# Fitting a nanobody to a YpoC-like helix

A phenylalanine sits on a helix of a YpoC-like domain-containing protein from Bacillales, its ring flanked by small alanines. This nonpolar patch, bordered by polar side chains and a nearby loop, is the site for the nanobody examined here.

Target sequence: MSERHFPLDTVFNQWYSEKDGIAKFFRDRNTQAARAPMKKHIANFFAVLFEINNLQLNNSDEVIEQVDKLKIKPINSKERLSFLIESPTHYHSFIQLSEMFEELEKQYRKLLAIEQNKTRITDQ

Starting nanobody: QVQLQESGGGLVQPGGSLRLSCAASGTTFAFTFMGWYRQAPGKERELVASIASGGYSAYAESVEGRFTISRDNVKNTLYLQMNSLKPEDTAMYYCRDLLSSSWGQGTQVTVSS

Co-folded model of the target and the binder:
């Protein structure tokens, strides 16, 4: 079986390539133009968050309530994500989303390094 | 307000296949984080697959390798291809925008041995 990592790098790379454009929408007070890309990246963040934690939700009505139980997540993720969902076009939401992507990526990169040390890819 | 309507459920033998569809109304479907949930009698709903706006998808361990989630952002439609169905897959299946409170009415999948 070939080694396949998730294309999670694509989610992080899309955020980093697009975030300056979103920042410009907020600097120009064009919050309507920020709405679509903010919602896109909020959804992408949740997708990566669930994938890194192996999608262990047993209660569909509590997606946001399950965030505190995730092992790999930014600090205070439940409160920060709740605000993003409620107010995706607020400048504070852009700041929080940017910080959360950086925090999650750092944790994810550490996880990859640990797993690569434990996993022998060549033969065995 | 987004309206979701599932279809494609039915009765199928073990090992069979079904393809579920979820029609979404609204102009923002392309930017959603969508998922399929299922609920067996007497149990809580569980998320079985999710897909982000760019196509990135994830699966519950119990369905990985058998189910495939996909989306068509032109037709505003979410799909779940279910292969190698088992009796334990019997449930009402719902689509949902994972970041909202909107649910469809569900479509019944019954896998009868």
């Amino acid at each position: 079986m070939s080694e396949r990592h998730f294309p999670l790098d694509t989610v992080f790379n899309q955020w980093y390539s697009e975030k300056d454009g979103i920042a410009k929408f907020f600097r120009d007070r064009n919050t309507q133009a920020a709405r679509a890309p903010m919602k896109k990246h909020i959804a992408n963040f949740f997708a990566v968050l669930f994938e890194i934690n192996n999608l262990q939700l047993n209660n569909s009505d509590e997606v946001i309530e399950q965030v505190d139980k995730l092992k790999i997540k930014p600090i205070n993720s439940k409160e920060r994500l709740s605000f993003l969902i409620e107010s995706p076009t607020h400048y504070h939401s852009f700041i929080q989303l940017s910080e959360m992507f950086e925090e999650l990526e750092k944790q994810y990169r550490k996880l990859l390094a640990i797993e690569q040390n434990k996993t022998r890819i060549t033969d065995q | 307000q987004v309206q979701l309507q599932e279809s494609g459920g039915g009765l199928v033998q073990p090992g069979g296949s079904l393809r579920l569809s979820c029609a979404a109304s609204g102009t923002t479907f392309a930017f959603t984080f969508m998922g399929w949930y299922r609920q067996a009698p007497g149990k809580e709903r569980e998320l079985v697959a999710s897909i982000a706006s760019g196509g990135y998808s994830a699966y519950a361990e119990s369905v990985e390798g058998r189910f495939t989630i996909s989306r068509d952002n032109v037709k505003n439609t979410l799909y779940l291809q279910m292969n190698s169905l088992k009796p334990e897959d019997t449930a009402m299946y719902y689509c949902r925008d994972l970041l909202s409170s909107s649910w469809g009415q569900g479509t019944q999948v019954t896998v009868s041995s």

Every structure and binding outcome below is a computer prediction, not a measurement. Residues are numbered sequentially along each chain rather than by an antibody scheme. Substitutions are always in the binder, and each design is built on and compared with the best so far, called the baseline.

## The central helix and its surroundings

The first design is Phe33Leu/Tyr59Phe. Phe33, in CDR1, rests against target Phe46 and Ala47, while Tyr59, in CDR2, grazes target Leu55. The pair underperforms in silico. No reliable pose emerges, so contacts cannot explain the result, though leucine may cover the helix less well than a ring does.

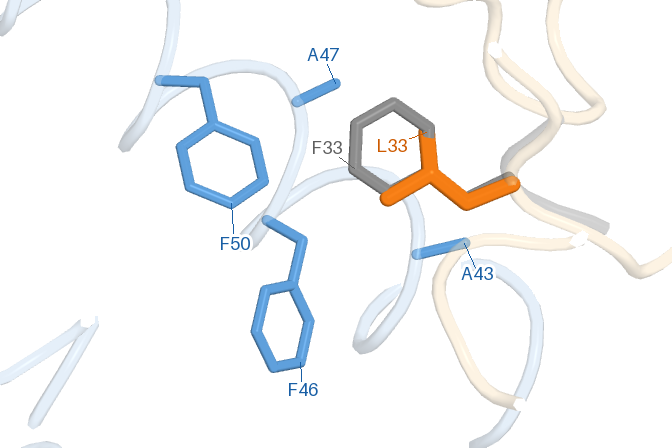
Phe33Leu, with the old side chain in gray, the new one in orange, and target Ala43, Phe46, Ala47 and Phe50 in blue. These views use one predicted model apiece and draw its polar contacts as dashes; only those that persist from model to model count as bonds in the text.

Leu98Tyr enlarges a CDR3 residue that brushes target Val63. It also underperforms the starting baseline, and its placement is uncertain. A long, rigid ring with a polar tip may be awkward here.

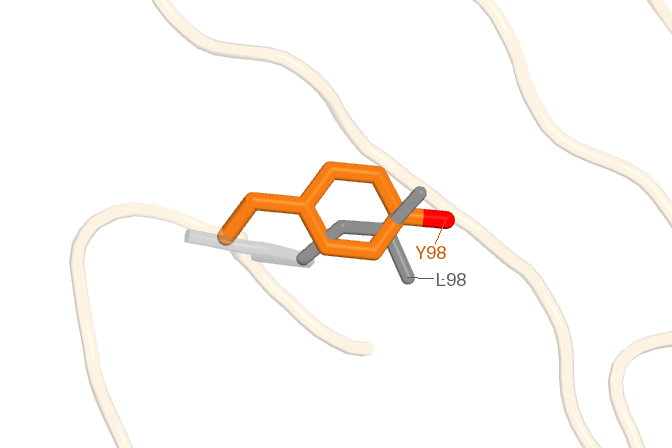
Leu98Tyr laid onto the baseline pose, with no target residue near enough to draw.

Next comes Phe33Ile/Ser53Asp/Leu99Ile. Alongside Phe33, binder Leu99 lies against target Ala43, Phe46 and Ile85, while Ser53 skims target Lys40 and Asn44. The baseline outperforms this design in silico. Isoleucine branches close to the backbone and might fit the patch poorly, but without a dependable pose or separate tests, no one substitution takes the blame.

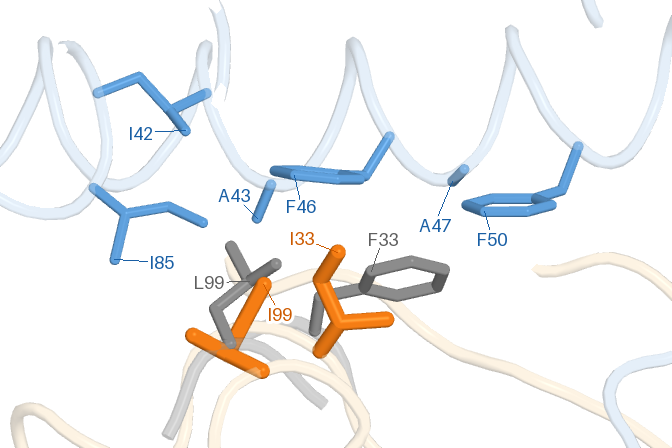
Leu99Ile and Phe33Ile near target Ala43, Phe46, Ala47 and Ile85.

Phe33Val/Ser57Asn shrinks the side chain over target Phe46 and replaces a serine with no lasting target contact. The design underperforms, and its binding geometry is unresolved. Lost nonpolar coverage is again plausible.

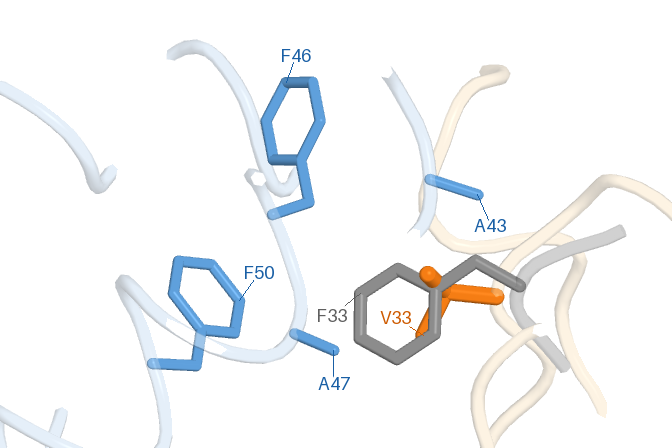
Phe33Val facing target Ala43, Phe46, Ala47 and Phe50.

Phe33Glu/Tyr59Phe puts an acid in place of that same ring and removes the tyrosine hydroxyl near target Leu55. It underperforms in silico, leaving the starting nanobody as the baseline. There is no trustworthy pose to inspect, but burying a charge against nonpolar residues is generally costly.

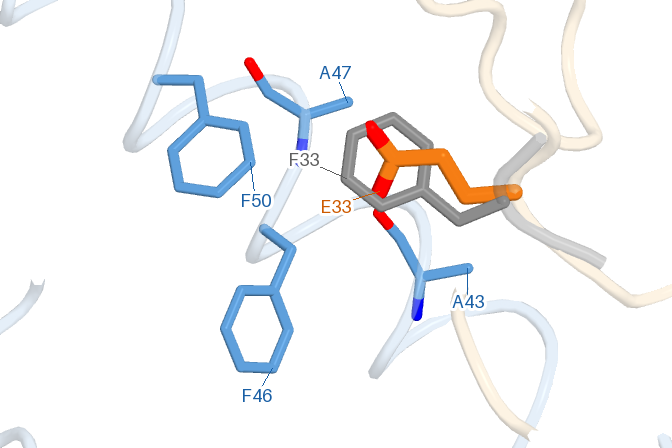
Phe33Glu overlaid on the baseline pose, beside target Ala43, Phe46, Ala47 and Phe50.

## CDR2 and the surface around target Asn44

Gly55Val/Tyr56Leu changes neighbors in CDR2. Gly55 has no consistent partner, whereas Tyr56 nestles among target Phe6, Leu8, Ala47 and Glu51. This design outperforms in silico and becomes the baseline. The pose shifts, with Leu56 meeting target Phe6, Pro7, Val11 and Asn44, and Val55 just reaching target Pro7 and Gln14. The gain could come from either side chain or from the repositioning.

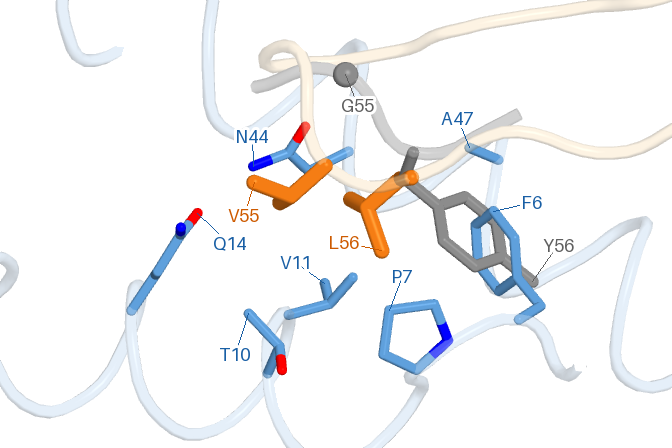
Tyr56Leu and Gly55Val among target Phe6, Pro7, Val11, Gln14 and Asn44.

In Ser53Gly/Leu98Ile, the outgoing serine now hydrogen-bonds to target Asn44, and the leucine lightly contacts target Leu57 and Val63. The pair outperforms the baseline, and both substitutions carry forward. Gly53 sits lightly against target Lys40, Ala43 and Asn44. Binder Ile98 and Phe33 close around target Leu57, whose backbone gains a hydrogen bond from the binder's framework Tyr37. Better seating against this loop may outweigh the lost serine bond.

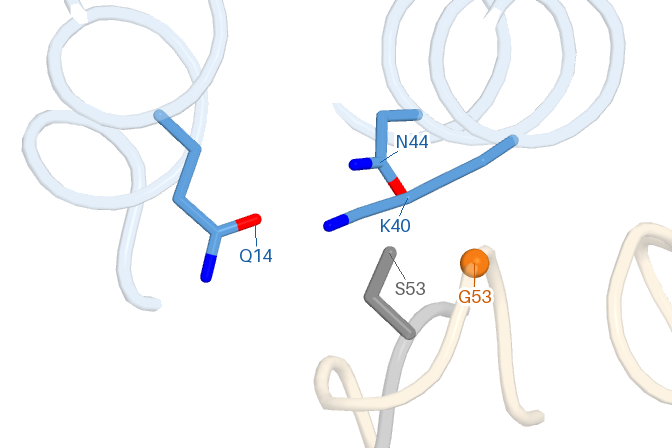
Ser53Gly beside target Gln14, Lys40 and Asn44.

Ala52Tyr/Ile98Tyr replaces an alanine that grazes target Ala43, Asn44 and Ala47, along with the isoleucine on target Leu57. It underperforms by a wide margin in silico. The nanobody finds no convincing position, perhaps because one or both rings crowd the interface.

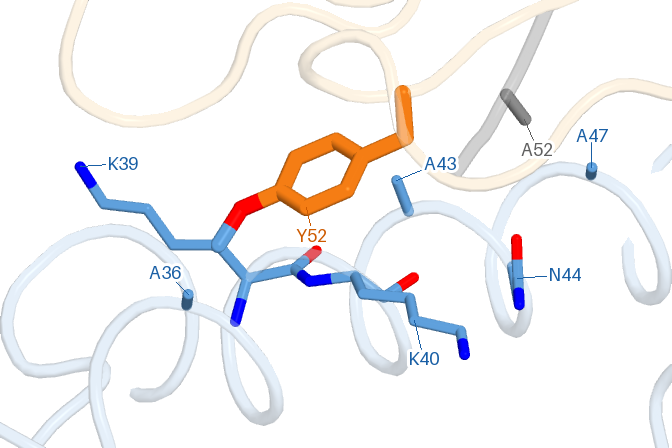
Ala52Tyr near target Lys40, Ala43, Asn44 and Ala47.

## Along the helix from target Ala36

Thr28Asp/Phe29Ile/Phe31Val reworks CDR1. Thr28 and Phe29 make no persistent target contact, while Phe31 leans on target Ala36 and Lys39. The combination outperforms in silico and is kept. Val31 retains those partners and adds target Lys40. A compact side chain may suit the lysines' hydrocarbon stems, although Asp28 and Ile29, still without stable contacts, could contribute indirectly.

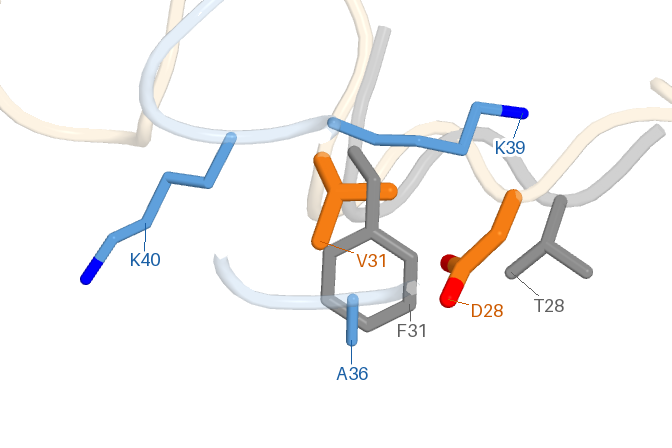
Phe31Val and Thr28Asp with target Ala36, Lys39 and Lys40.

Ala52Arg/Leu56Pro alters the alanine skimming the helix and the leucine now resting on target Pro7 and Ala47. The new baseline far outperforms it, and no credible pose results. Arginine may be too large, or proline may distort the CDR2 backbone.

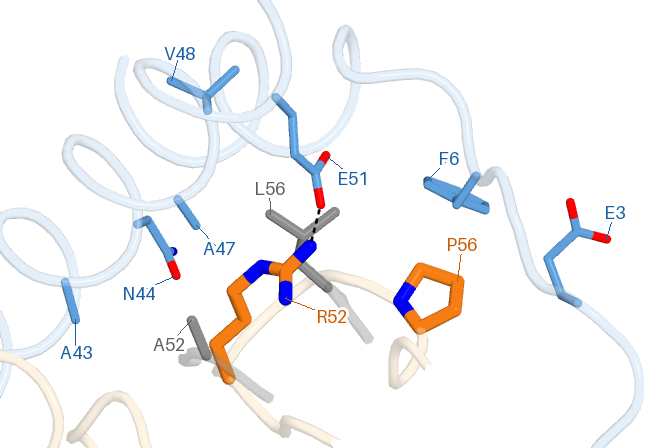
Leu56Pro and Ala52Arg near target Phe6, Ala43, Asn44, Ala47 and Glu51.

Ala52Gly/Gly53Asp trims that alanine and adds an acid at Gly53, whose backbone hydrogen-bonds to target Asn44 in this baseline. In silico, it underperforms heavily. The pose is undetermined, but aspartate could obstruct the close backbone approach, and losing the alanine methyl could loosen the fit.

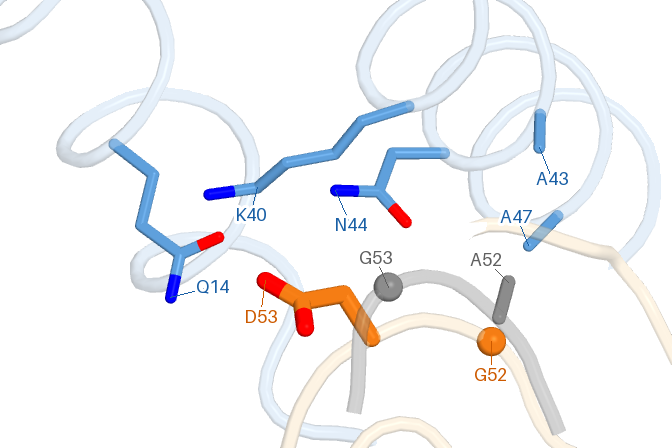
Gly53Asp and Ala52Gly beside target Gln14, Lys40, Ala43, Asn44 and Ala47.

## The loop around target Leu57

Ser101Arg puts a positive charge in CDR3, where serine brushes target Ser60, Asp61 and Glu62. The design underperforms in silico. Arg101 does form a salt bridge with target Glu62, but hydrogen bonds disappear between binder Tyr37 and the target Leu57 backbone, and between the binder Leu47 backbone and target Asn58. A peripheral charge pair apparently fails to repay the lost framework contacts.

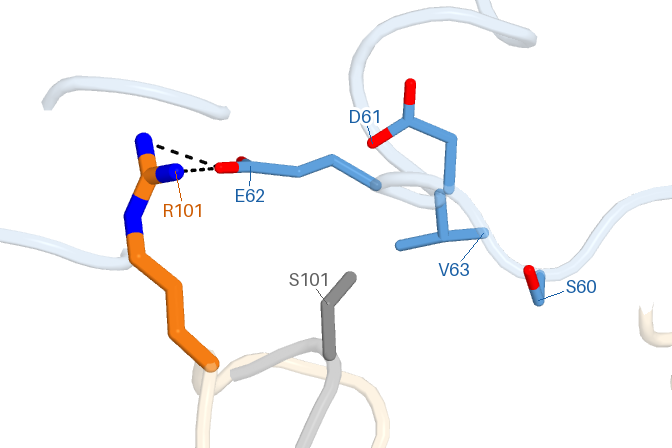
Ser101Arg alongside target Ser60, Asp61, Glu62 and Val63.

Phe33Ile now appears alone, replacing a ring that spans target Ala43, Phe46, Ala47 and Leu57. The baseline outperforms it. Ile33 keeps the helix contacts but misses Leu57. Elsewhere, binder Val55 picks up target Thr10, and binder Ile98 loses its contact with target Val63. This isolated substitution suggests that phenylalanine's reach matters, letting it bridge helix and loop.

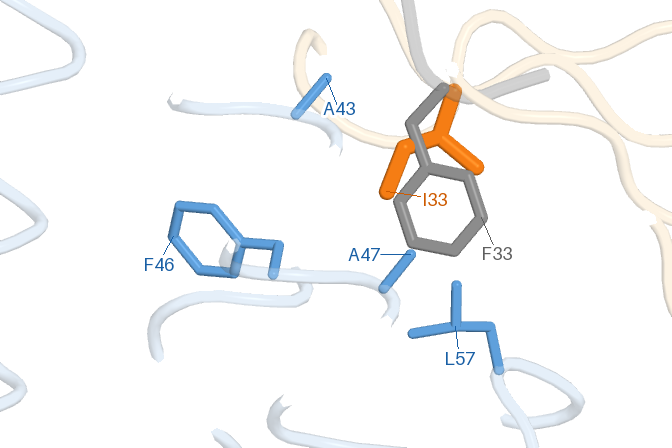
Phe33Ile with target Ala43, Phe46, Ala47 and Leu57.

## CDR2 between target Asn44 and Glu51

Ala58Gly removes the methyl from a residue in glancing contact with target Glu51. It performs about the same in silico, so the baseline keeps alanine. Gly58 has no regular partner, implying that the original contact adds little.

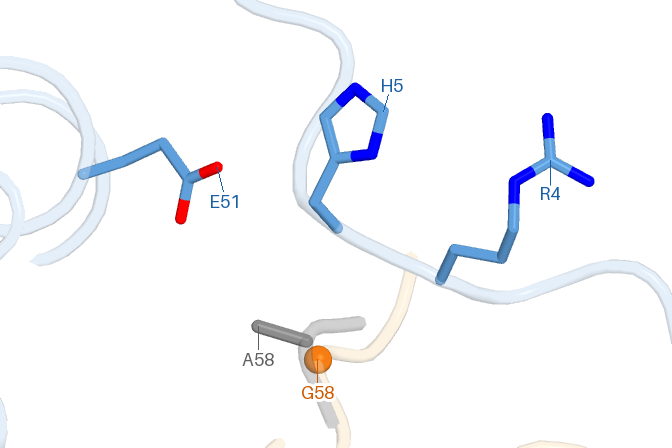
Ala58Gly near target Arg4, His5 and Glu51.

Gly53Leu adds a branched side chain where the binder backbone bonds to target Asn44. It underperforms sharply and yields no reliable pose. Since leucine is uncharged, crowding is a likely explanation, and one that also fits both designs with aspartate here.

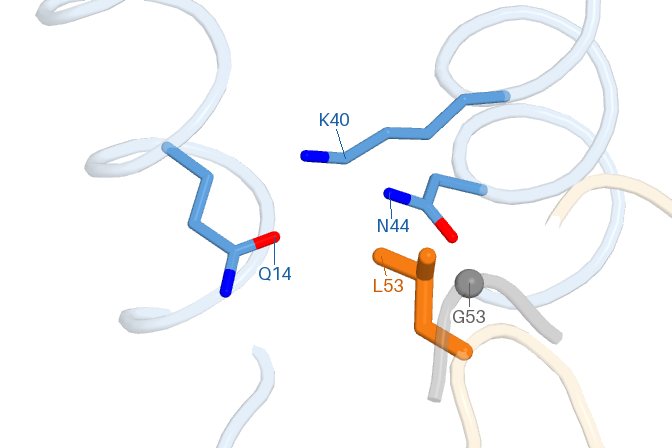
Gly53Leu facing target Gln14, Lys40 and Asn44.

Leu56Tyr restores the original residue where leucine contacts target Pro7 and Ala47. This design outperforms the baseline in silico and replaces it. Tyr56 lies against target Phe6 and Ala47 and hydrogen-bonds to target Glu51, while binder Val55 gains target Thr10 and binder Ile98 loses target Val63. Tyrosine seems to suit this mixed surface by offering both a ring and a hydroxyl. The earlier Gly55Val/Tyr56Leu gain may therefore owe more to valine, though the background has since changed.

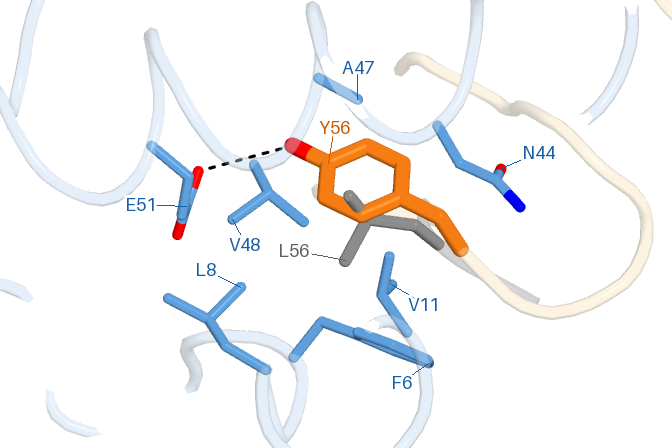
Leu56Tyr among target Phe6, Leu8, Asn44, Ala47 and Glu51.

## The interface as a whole

The best design carries Thr28Asp/Phe29Ile/Phe31Val/Ser53Gly/Gly55Val/Leu98Ile. It far outperforms the starting nanobody in silico, and its interface is predicted with confidence.

Final sequence: QVQLQESGGGLVQPGGSLRLSCAASGTDIAVTFMGWYRQAPGKERELVASIAGGVYSAYAESVEGRFTISRDNVKNTLYLQMNSLKPEDTAMYYCRDILSSSWGQGTQVTVSS

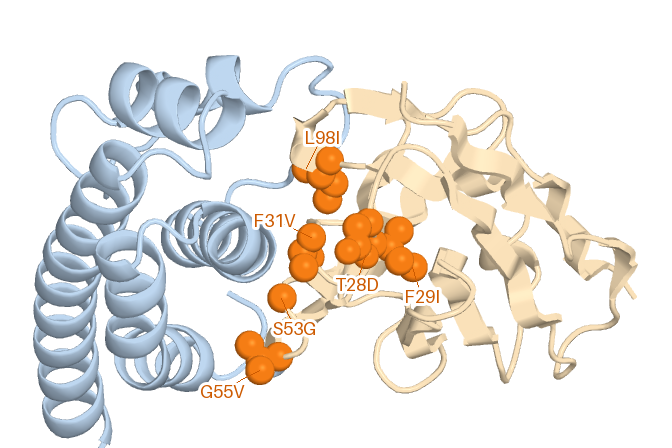
The final complex, with the target in pale blue, the binder in pale orange and side chains that differ from the start as orange spheres.

The predictions favor a nonpolar center, with binder Phe33 bridging target Phe46, Ala47 and Leu57, and binder Leu99 covering target Ala43 and Phe46. In CDR2, they favor Tyr56 for its packing and its bond to target Glu51, and Gly53 for its backbone bond to target Asn44. Binder Ala52 fits against target Ala43, although its replacements come only in combination with other substitutions.

Around that center, the favored designs carry modest hydrophobic residues, none introduced alone: Val31 by target Ala36, Lys39 and Lys40, Val55 by target Thr10 and Gln14, and Ile98. The binder framework holds the target's Leu57 and Asn58 through hydrogen bonds from Tyr37 and the Leu47 backbone.

The predictions argue against smaller or charged residues at binder position 33, bulk at 53 and probably 52, tyrosine at 98, and a salt bridge at the edge that comes at the expense of those framework bonds.